Swapping Residues in an Antibody Fv Against TonB

Target, the energy transducer TonB from Sphingorhabdus (possibly one domain of it): MAMKPILYTGICAAMLCAAPCSASSAEGSGVASSVEAITADYPVRALREGRQGTVIVQVTVAPDGRPKSCLVSSSSGHADLDRAACTSAMRAGGFPPISAQAGERHYLRKAEFRIEE
Starting binder, an antibody Fv, with each chain numbered sequentially from its first residue: VH: EVQLQESGPSLVKPSQTLSLTCSVTGDSRGILVWSWIRKFPGNKLEYMGYITSGGKTYYHPSLKSRISITRDTSKNQHYLQLSSVTTEDTATYYCANYSGDYWGEGTLVTVSA VL: DIVLTQSPATLSVTPGDSVSLSCRASQSINDDLHWYQQKSHESPRLLIKYASTLLSGIPSRFSGSGSGTDFTLSINSVETEDFGMYFCQQVYELISTFGGGTKLEIK

The predicted pose of the binder on its target:
């Protein structure tokens, strides 16, 4: 009985092998550990003015897989790039349905805006 | 500070390919997108297309089948090729940065038999 | 394509006059409009970015206004070096378009 999965907010890792909530406070198991990249449309004014950067956004997703909202977790320093990242992340999909009892989920997505590649 | 200069032939025969070079000098580090624009007789300006520092291109739809914009980063040059020209391609050709701050002097290209 | 219509085609004035040049877009382009001057045998010179932002080094007698579909370039007290062609450019789309131009000439 003593080997309950770690029970804390979010997705618990498969460290059945790992006792409680420690350094990483890891939540799921099998996480690739990297933020999934998306392709975003480059805003015309940003391209024209040479603005570049990386945006990390958090998408809130309903249990049925519909994206509900987006917020900027790490800004590029440019508002137009940040908005484009959220718009693209909301449109890109990749949010499978889950049990309605699981509630909302949060996904991180990374958009790169590079003119130099 | 940044200077652009077009070069190439001033006369091209119909059905041939027009080829122009834009040479960039000065400190161009902040300029990442390069354009070709032409001005027809009668003062009509047409934006032809661009190339980014990363090599991505985007062309005016009316030119898409005939235009190629390329670059040589080691020479700090970018190039225009326009195939199958006609007398209607007679124009002054300019290179410029995408934001329009820097323009070359322009070069007149006449297409004539 | 977004069509830009400039009017008048020709504007004849005396140095010292104040003038307004019109550019009208076939659809809303927010403030994504640039203004250029081009004198004979010269390349275009960017005067105004994004409808109203005057570039460094451009005389303060130049100004721009408007948004949406209707835009104006104003020259307060025209000087002899101001005569030439004026073009508007939409920068709303990746591939821009230009207006047909207004020729500012001495009366």
């Amino acid at each position: 009985m003593a080997m309950k999965p770690i029970l804390y907010t979010g997705i618990c890792a498969a460290m059945l092998c790992a006792a409680p909530c420690s350094a990483s406070s890891a939540e799921g198991s099998g996480v690739a550990s990297s933020v999934e990249a998306i392709t975003a449309d480059y805003p015309v004014r940003a391209l024209r003015e040479g603005r570049q950067g990386t945006v990390i956004v958090q998408v809130t997703v309903a249990p049925d897989g519909r994206p509900k909202s987006c917020l900027v977790s790490s800004s590029s320093g440019h508002a137009d790039l940040d908005r484009a990242a959220c718009t693209s992340a909301m449109r890109a999909g990749g949010f499978p349905p889950i049990s309605a009892q699981a509630g909302e989920r949060h996904y991180l997505r990374k958009a790169e805006f590079r003119i130099e590649e | 500070e940044v200077q652009l200069q077009e070069s190439g032939p001033s006369l091209v025969k119909p059905s041939q390919t027009l080829s122009l070079t834009c040479s960039v000098t000065g400190d161009s580090r902040g300029i990442l997108v390069w354009s070709w624009i032409r001005k027809f007789p009668g003062n009509k300006l047409e934006y032809m297309g661009y190339i980014t520092s990363g090599g991505k291109t985007y062309y005016h739809p009316s030119l898409k089948s005939r235009i190629s914009i390329t670059r040589d980063t080691s020479k700090n040059q970018h190039y225009l090729q326009l195939s199958s020209v006609t007398t209607e391609d007679t124009a002054t050709y300019y290179c410029a940065n995408y934001s329009g701050d820097y323009w070359g002097e322009g070069t007149l290209v006449t297409v004539s038999a | 394509d977004i069509v830009l219509t400039q009017s008048p085609a020709t504007l004849s004035v005396t140095p010292g006059d104040s003038v307004s040049l019109s550019c009208r877009a076939s659809q809303s382009i927010n403030d994504d409009l640039h203004w250029y001057q081009q004198k004979s045998h010269e390349s275009p010179r960017l005067l105004i970015k994004y409808a109203s932002t005057l570039l460094s080094g451009i005389p303060s007698r130049f100004s721009g206004s408007g948004s949406g579909t209707d835009f104006t370039l104003s020259i307060n007290s025209v000087e002899t070096e101001d005569f030439g062609m004026y073009f508007c450019q939409q920068v709303y789309e990746l591939i821009s378009t230009f207006g047909g131009g207004t020729k500012l000439e001495i009366k």

Nothing here has been tested at the bench: the structures and every effect on binding are a model's predictions.

1. Problem: Classify the effect of VL Y50I, a swap in CDR-L2 of the starting design, on binding to TonB as increased, decreased, or unchanged.
Solution: Decreased, and by a large margin, in the prediction. Y50 lies against TonB's R45 and E49 and hydrogen-bonds to E49. With I50 the model no longer settles on a binding mode. Isoleucine has neither a ring nor a polar group, so it probably cannot replace what tyrosine offers this charged patch. The starting design remains the current lead.

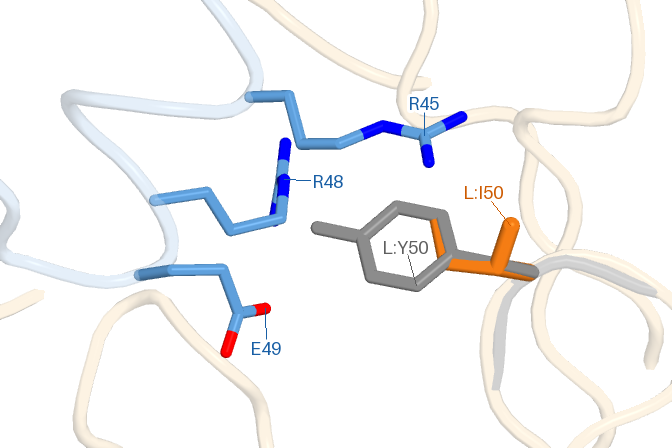
VL Y50I laid onto the earlier design's pose, with the old side chain in gray, the new one in orange and TonB's R45, R48 and E49 in blue. Here and below, any dashes link polar atoms that lie close in one sampled model; only those that persist from model to model count as bonds in the text.

2. Problem: Does VH T52W/VL L94W, one swap in CDR-H2 and one in CDR-L3, strengthen the binding of the binder to TonB?
Solution: No, binding is predicted to get much weaker. T52 touches TonB's I115, and L94 touches its V44. In the double mutant neither contact can be placed with confidence. Both swaps bring in a much larger aromatic side chain, so crowding is a likely cause, but the pair cannot show which tryptophan does the harm. The current lead is unchanged.

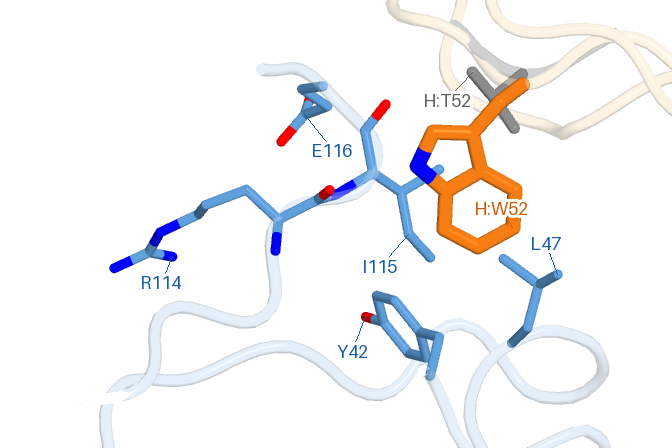
VH T52W laid onto the earlier design's pose, near TonB's L47, I115 and E116.

3. Problem: Would it be possible for you to tell me how binding shifts, if at all, with the VH L32M variant of this binder? The swap is in CDR-H1.
Solution: It shifts sharply downward, according to the model. L32 rests on TonB's Q52, I115 and E116, and the mutant has no reliable pose to compare. Methionine is also nonpolar and similar in size, so the contacts do not explain so large a drop; perhaps this spot is sensitive to side-chain shape. The current lead stays.

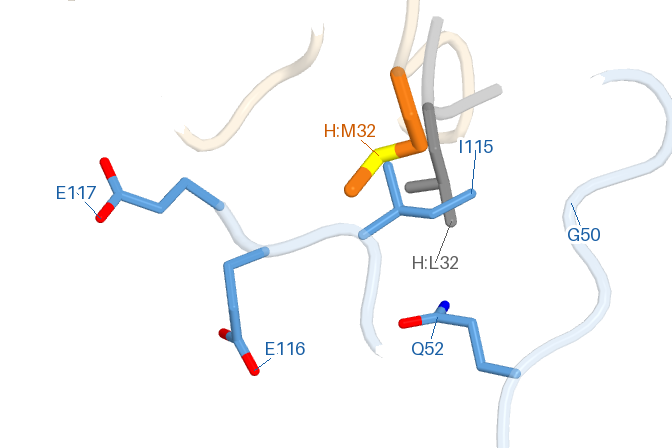
VH L32M beside TonB's G50, Q52, I115 and E116.

4. Problem: Does VH S99E/VL Y50D, which puts an acid into CDR-H3 and another into CDR-L2, make this binder stickier to TonB?
Solution: No, it is predicted to be far less sticky. S99 only grazes TonB's R48 and E49, while Y50 covers R45 and E49 and hydrogen-bonds to E49. The double mutant gives no trustworthy pose. Two added negative charges close to E49 probably cause repulsion, though the separate shares of the swaps are unknown. The current lead carries on.

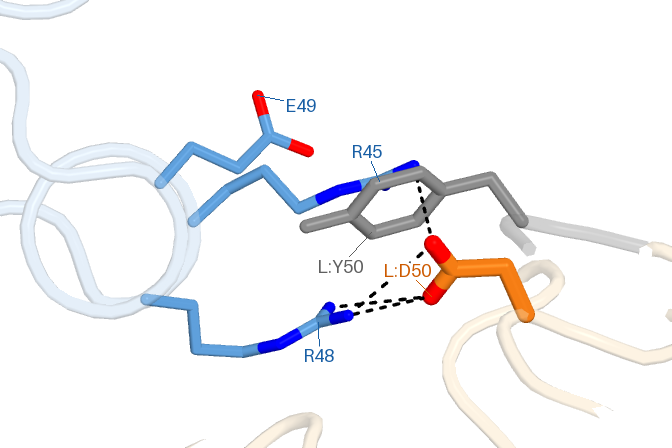
VL Y50D beside TonB's R45, R48 and E49.

5. Problem: Would the binder bind better or worse after VL Y50F/Y92T, with swaps in CDR-L2 and CDR-L3?
Solution: Worse, apparently, in the model's view, though not drastically. F50 still covers TonB's R45 and E49, but the hydrogen bond from Y50 to E49 is gone. Position 92 grazes V44 before and after. Losing the tyrosine hydroxyl is the likelier cause, but Y92T comes along with it and cannot be cleared. The current lead holds.

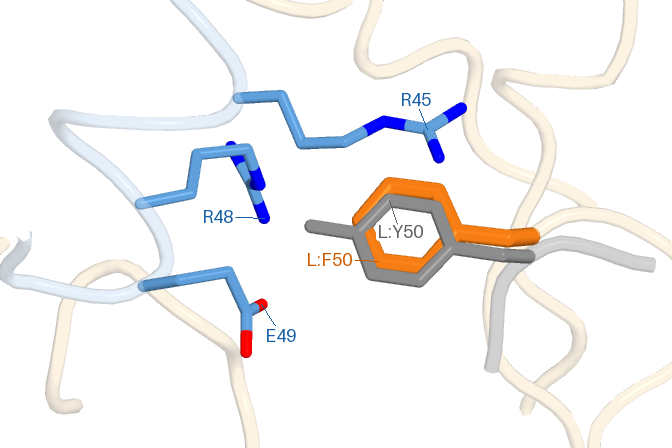
VL Y50F beside TonB's R45, R48 and E49.

6. Problem: I am working through a panel of designs and would really appreciate your view: does VH Y98E/S99H, a double swap in CDR-H3, make the binder stick better to TonB?
Solution: No, it is predicted to make binding much worse. Y98 lies on TonB's L47 and R48, and its backbone hydrogen-bonds to R48; S99 has only light contact with R48 and E49. The mutant's pose is too uncertain to read. Glutamate is charged and lacks a ring, so it probably suits nonpolar L47 poorly, but the effect of S99H is not separated. The current lead remains.

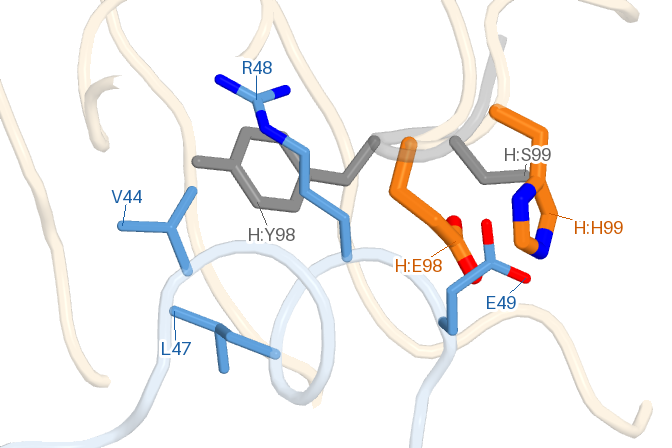
VH Y98E/S99H beside TonB's V44, L47, R48 and E49.

7. Problem: Classify the effect of VL Y92K/E93T, neighboring swaps in CDR-L3, on binding to TonB as increased, decreased, or unchanged.
Solution: Increased, the model predicts. The direct contacts hardly change: position 92 still brushes TonB's V44, and position 93 still brushes V44 and R48. The visible gain is elsewhere, where VH S99 now hydrogen-bonds to E49. That bond may contribute, but the contacts do not settle why the pair helps or which swap matters. This mutant becomes the current lead, so K92 and T93 are carried forward.

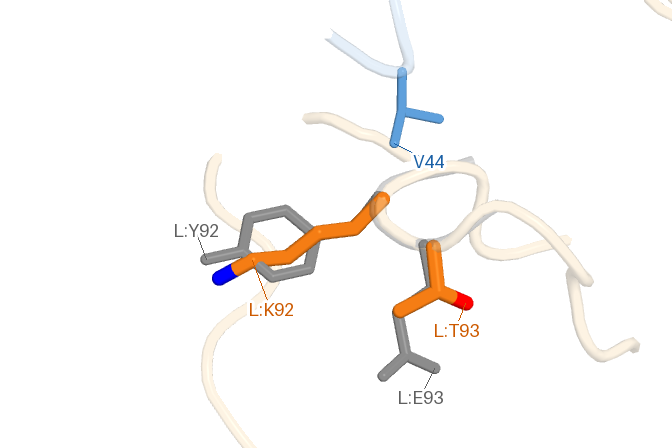
VL Y92K/E93T beside TonB's V44.

8. Problem: Does VL V91R, a swap in CDR-L3, strengthen the binding of the binder to TonB?
Solution: No, binding is predicted to get much weaker. V91 is a small nonpolar residue resting against TonB's R48. With R91 in its place, no dependable pose emerges. Arginine is both larger and positively charged, so it likely repels R48. The current lead keeps V91.

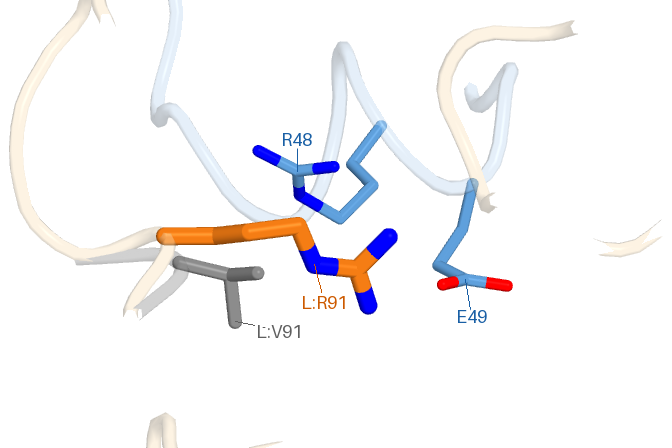
VL V91R laid onto the earlier design's pose, near TonB's R48 and E49.

9. Problem: Would it be possible for you to tell me how binding shifts, if at all, with the VH V33W/S53V variant of this binder? The swaps are in CDR-H1 and CDR-H2.
Solution: It shifts strongly downward in the prediction. V33 meets TonB's L47, and S53 meets E116; neither contact can be located reliably in the mutant. Tryptophan may be too bulky beside L47, and valine offers acidic E116 nothing polar. The two effects are not separated here. The current lead stands.

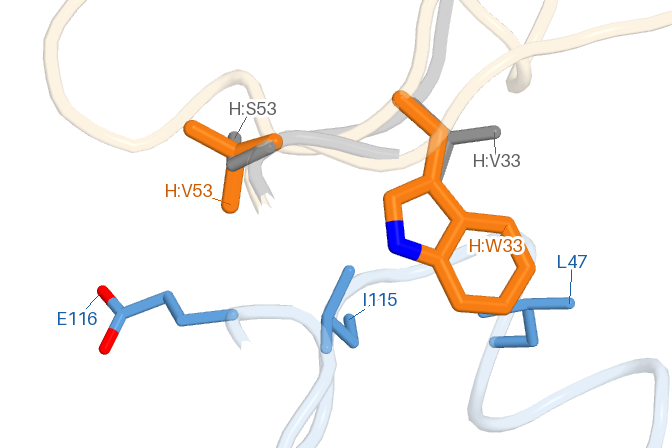
VH V33W/S53V laid onto the earlier design's pose, near TonB's L47, I115 and E116.

10. Problem: Does VH K56N/Y98E, with swaps in CDR-H2 and CDR-H3, make this binder stickier to TonB?
Solution: No, it is predicted to be far less sticky. This time the pose can be read. E98 forms a salt bridge with TonB's R48 but loses L47 and the backbone hydrogen bond to R48. V33 gains contact with I115, while the S99 bond to E49 disappears. Position 56 has no lasting contact either way. The new charge pairing probably does not repay the loss of the aromatic ring, although K56N is not ruled out. The current lead is kept.

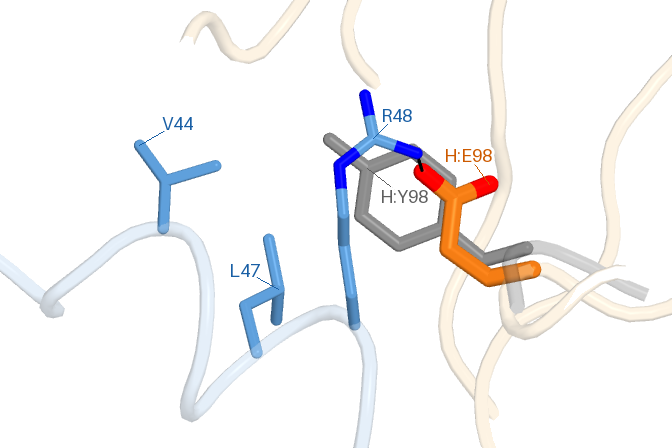
VH Y98E beside TonB's V44, L47 and R48.

11. Problem: Would the binder bind better or worse after VH L32W/S99F, which places large aromatics in CDR-H1 and CDR-H3?
Solution: Much worse, by the model's reckoning. In the current lead L32 touches TonB's Q52 and I115, and S99 hydrogen-bonds to E49. The model cannot place either new side chain with confidence. Both are much larger than the originals, and phenylalanine has no polar side-chain group to offer E49, so poor fit is a reasonable guess. Neither swap can be blamed alone, and the current lead does not change.

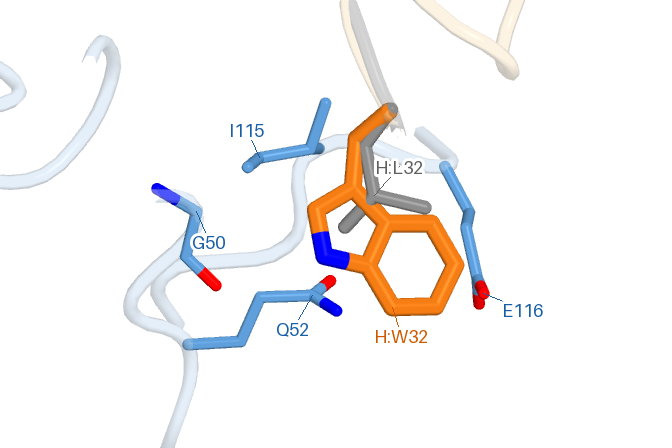
VH L32W laid onto the earlier design's pose, near TonB's Q52, I115 and E116.

12. Problem: I am working through a panel of designs and would really appreciate your view: does VH G54P, a swap in CDR-H2, make the binder stick better to TonB?
Solution: No, it is predicted to make binding much worse. G54 forms a backbone-to-backbone hydrogen bond with TonB's I115. P54 touches I115 and E116 instead, and that bond is lost, as is the one from S99 to E49. Proline's ring stiffens the backbone, which probably suits this spot badly. The extra side-chain contact does not compensate. G54 stays in the current lead.

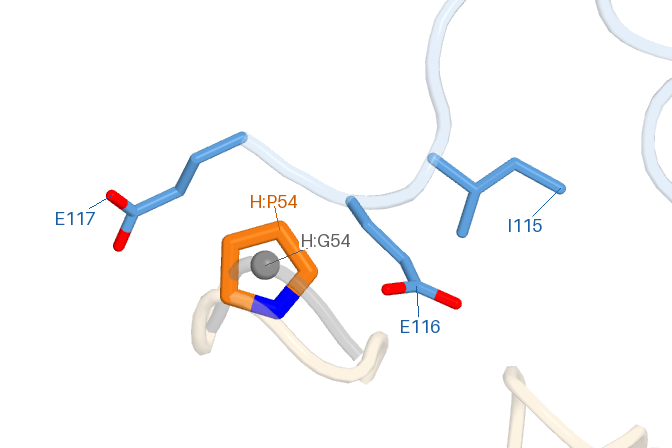
VH G54P beside TonB's I115, E116 and E117.

13. Problem: Classify the effect of VH L32W/T52V, with swaps in CDR-H1 and CDR-H2, on binding to TonB as increased, decreased, or unchanged.
Solution: Decreased, and heavily, in the prediction. W32 gives up TonB's Q52, keeps I115 and adds G50 and E116, while V52 still touches I115. The S99 bond to E49 is lost. A count of neighbors would not foretell this result; the bulk of tryptophan may strain the fit, but T52V could also contribute. The current lead continues.

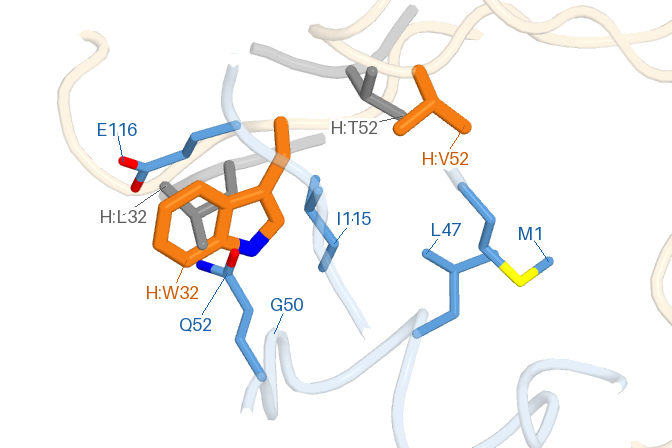
VH L32W/T52V beside TonB's G50, Q52, I115 and E116.

14. Problem: Does VL L94Y, a swap in CDR-L3, strengthen the binding of the binder to TonB?
Solution: Yes, it is predicted to strengthen binding. L94 touches only TonB's V44. Y94 keeps V44, adds L47, and its side chain hydrogen-bonds to the backbone of Y42. The S99 bond to E49 is absent, so that bond cannot be essential to every gain. Tyrosine probably helps by combining a ring for nonpolar neighbors with a polar hydroxyl. Y94 joins the current lead.

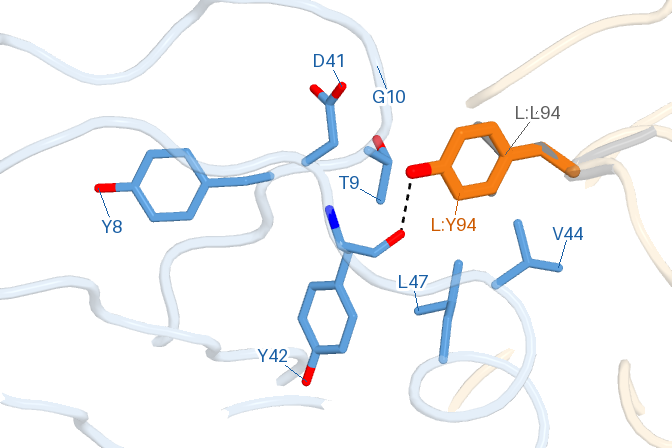
VL L94Y, with the old binder laid onto the new pose, near TonB's Y42, V44 and L47.

15. Problem: Would it be possible for you to tell me how binding shifts, if at all, with the VL D32E variant of this binder? The swap is in CDR-L1.
Solution: It doesn't shift appreciably, the model predicts. D32 has a salt bridge with TonB's R45, whereas E32 has only slight contact with it. The charge is the same but the side chain is longer. That bridge seems to be worth little here, perhaps because neighboring D31 can also pair with R45. The current lead keeps D32.

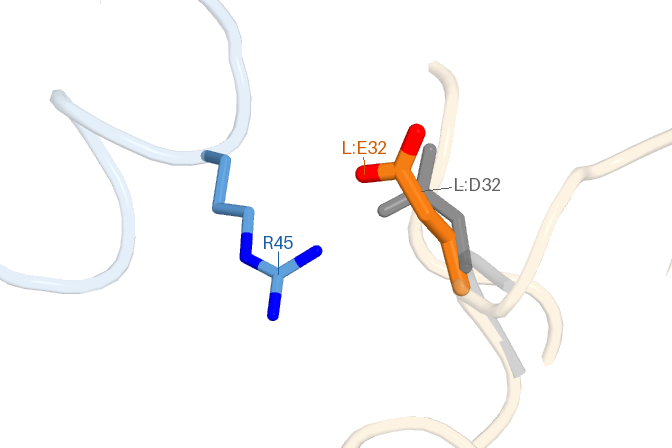
VL D32E beside TonB's R45.

16. Problem: Does VH Y58E/VL D32E, which adds a CDR-H2 swap to the previous one, make this binder stickier to TonB?
Solution: Yes, it is predicted to be stickier. E32 again trades its salt bridge with TonB's R45 for a passing touch. Position 58 has no lasting contact before or after. Since D32E alone changes little, Y58E probably supplies the gain, by itself or in combination, but the contacts do not reveal how. Both swaps enter the current lead.

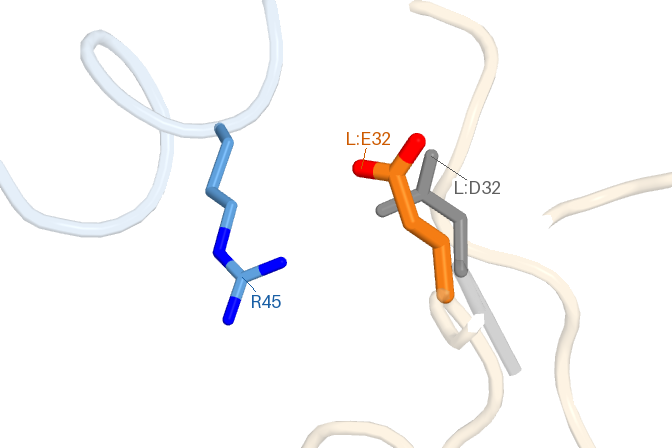
VL D32E beside TonB's R45.

17. Problem: Would the binder bind better or worse after VL Y94L, which returns this CDR-L3 position to its starting residue?
Solution: Worse, the model suggests, by a plain margin. L94 keeps TonB's V44 but loses L47 and the side-chain hydrogen bond to the backbone of Y42. With only this residue changed, the result supports the view that tyrosine's ring and hydroxyl are useful here. The current lead retains Y94.

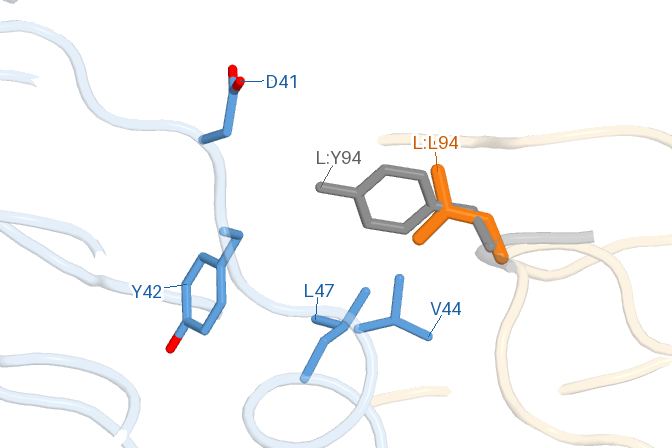
VL Y94L beside TonB's Y42, V44 and L47.

18. Problem: I am working through a panel of designs and would really appreciate your view: does VH V33W, on its own in CDR-H1, make the binder stick better to TonB?
Solution: No, it is predicted to make binding much worse. V33 sits against TonB's L47, and the model finds no secure pose once W33 replaces it. With no partner swap to share the blame, tryptophan's size is the likeliest problem. The current lead is left as it was.

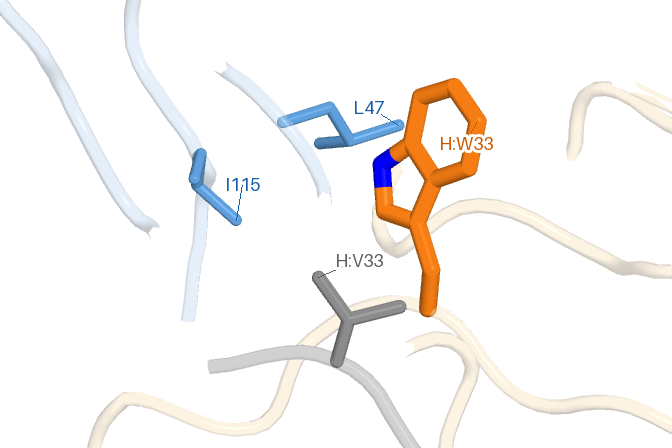
VH V33W beside TonB's L47 and I115.

The overall best is the mutant from problem 16. It carries VH Y58E and VL D32E/Y92K/E93T/L94Y, and is predicted to bind far better than the starting design.
Final binder: VH: EVQLQESGPSLVKPSQTLSLTCSVTGDSRGILVWSWIRKFPGNKLEYMGYITSGGKTEYHPSLKSRISITRDTSKNQHYLQLSSVTTEDTATYYCANYSGDYWGEGTLVTVSA VL: DIVLTQSPATLSVTPGDSVSLSCRASQSINDELHWYQQKSHESPRLLIKYASTLLSGIPSRFSGSGSGTDFTLSINSVETEDFGMYFCQQVKTYISTFGGGTKLEIK

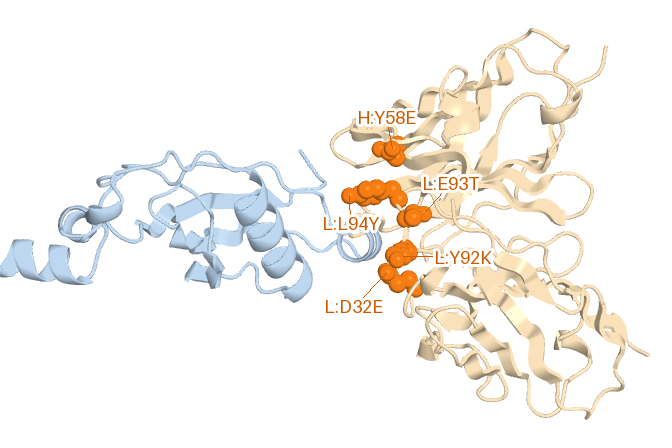
The whole final complex, with TonB in pale blue, the binder in pale orange and the side chains that differ from the start as orange spheres.

What does this target want from a binder? The predictions favor a tyrosine at VL 50, where a ring and a hydroxyl meet R45 and E49; isoleucine alone fares badly, as do the mutants containing aspartate or phenylalanine. They also favor tyrosine at VL 94, which reaches V44, L47 and the backbone of Y42. At VH 98, tyrosine looks better than glutamate against L47 and R48, though glutamate is tried only alongside other swaps.

On the heavy chain, the predictions favor leucine at 32, a small nonpolar residue at 33 against L47, and glycine at 54, whose backbone bonds to I115. VL 91 is best kept small and uncharged beside R48. VH 52, 53 and 99 seem better left as threonine, serine and serine, but their swaps are tested only in pairs. VL 32 tolerates either acid. VH Y58E and VL Y92K/E93T are favored without a clear contact to explain them.

The main things to avoid are positive charge facing R48, proline at VH 54 and added bulk in the tight spots: every mutant that gains a tryptophan is predicted to bind far worse. New contacts alone are a poor guide, since some mutants gain them and still lose predicted binding.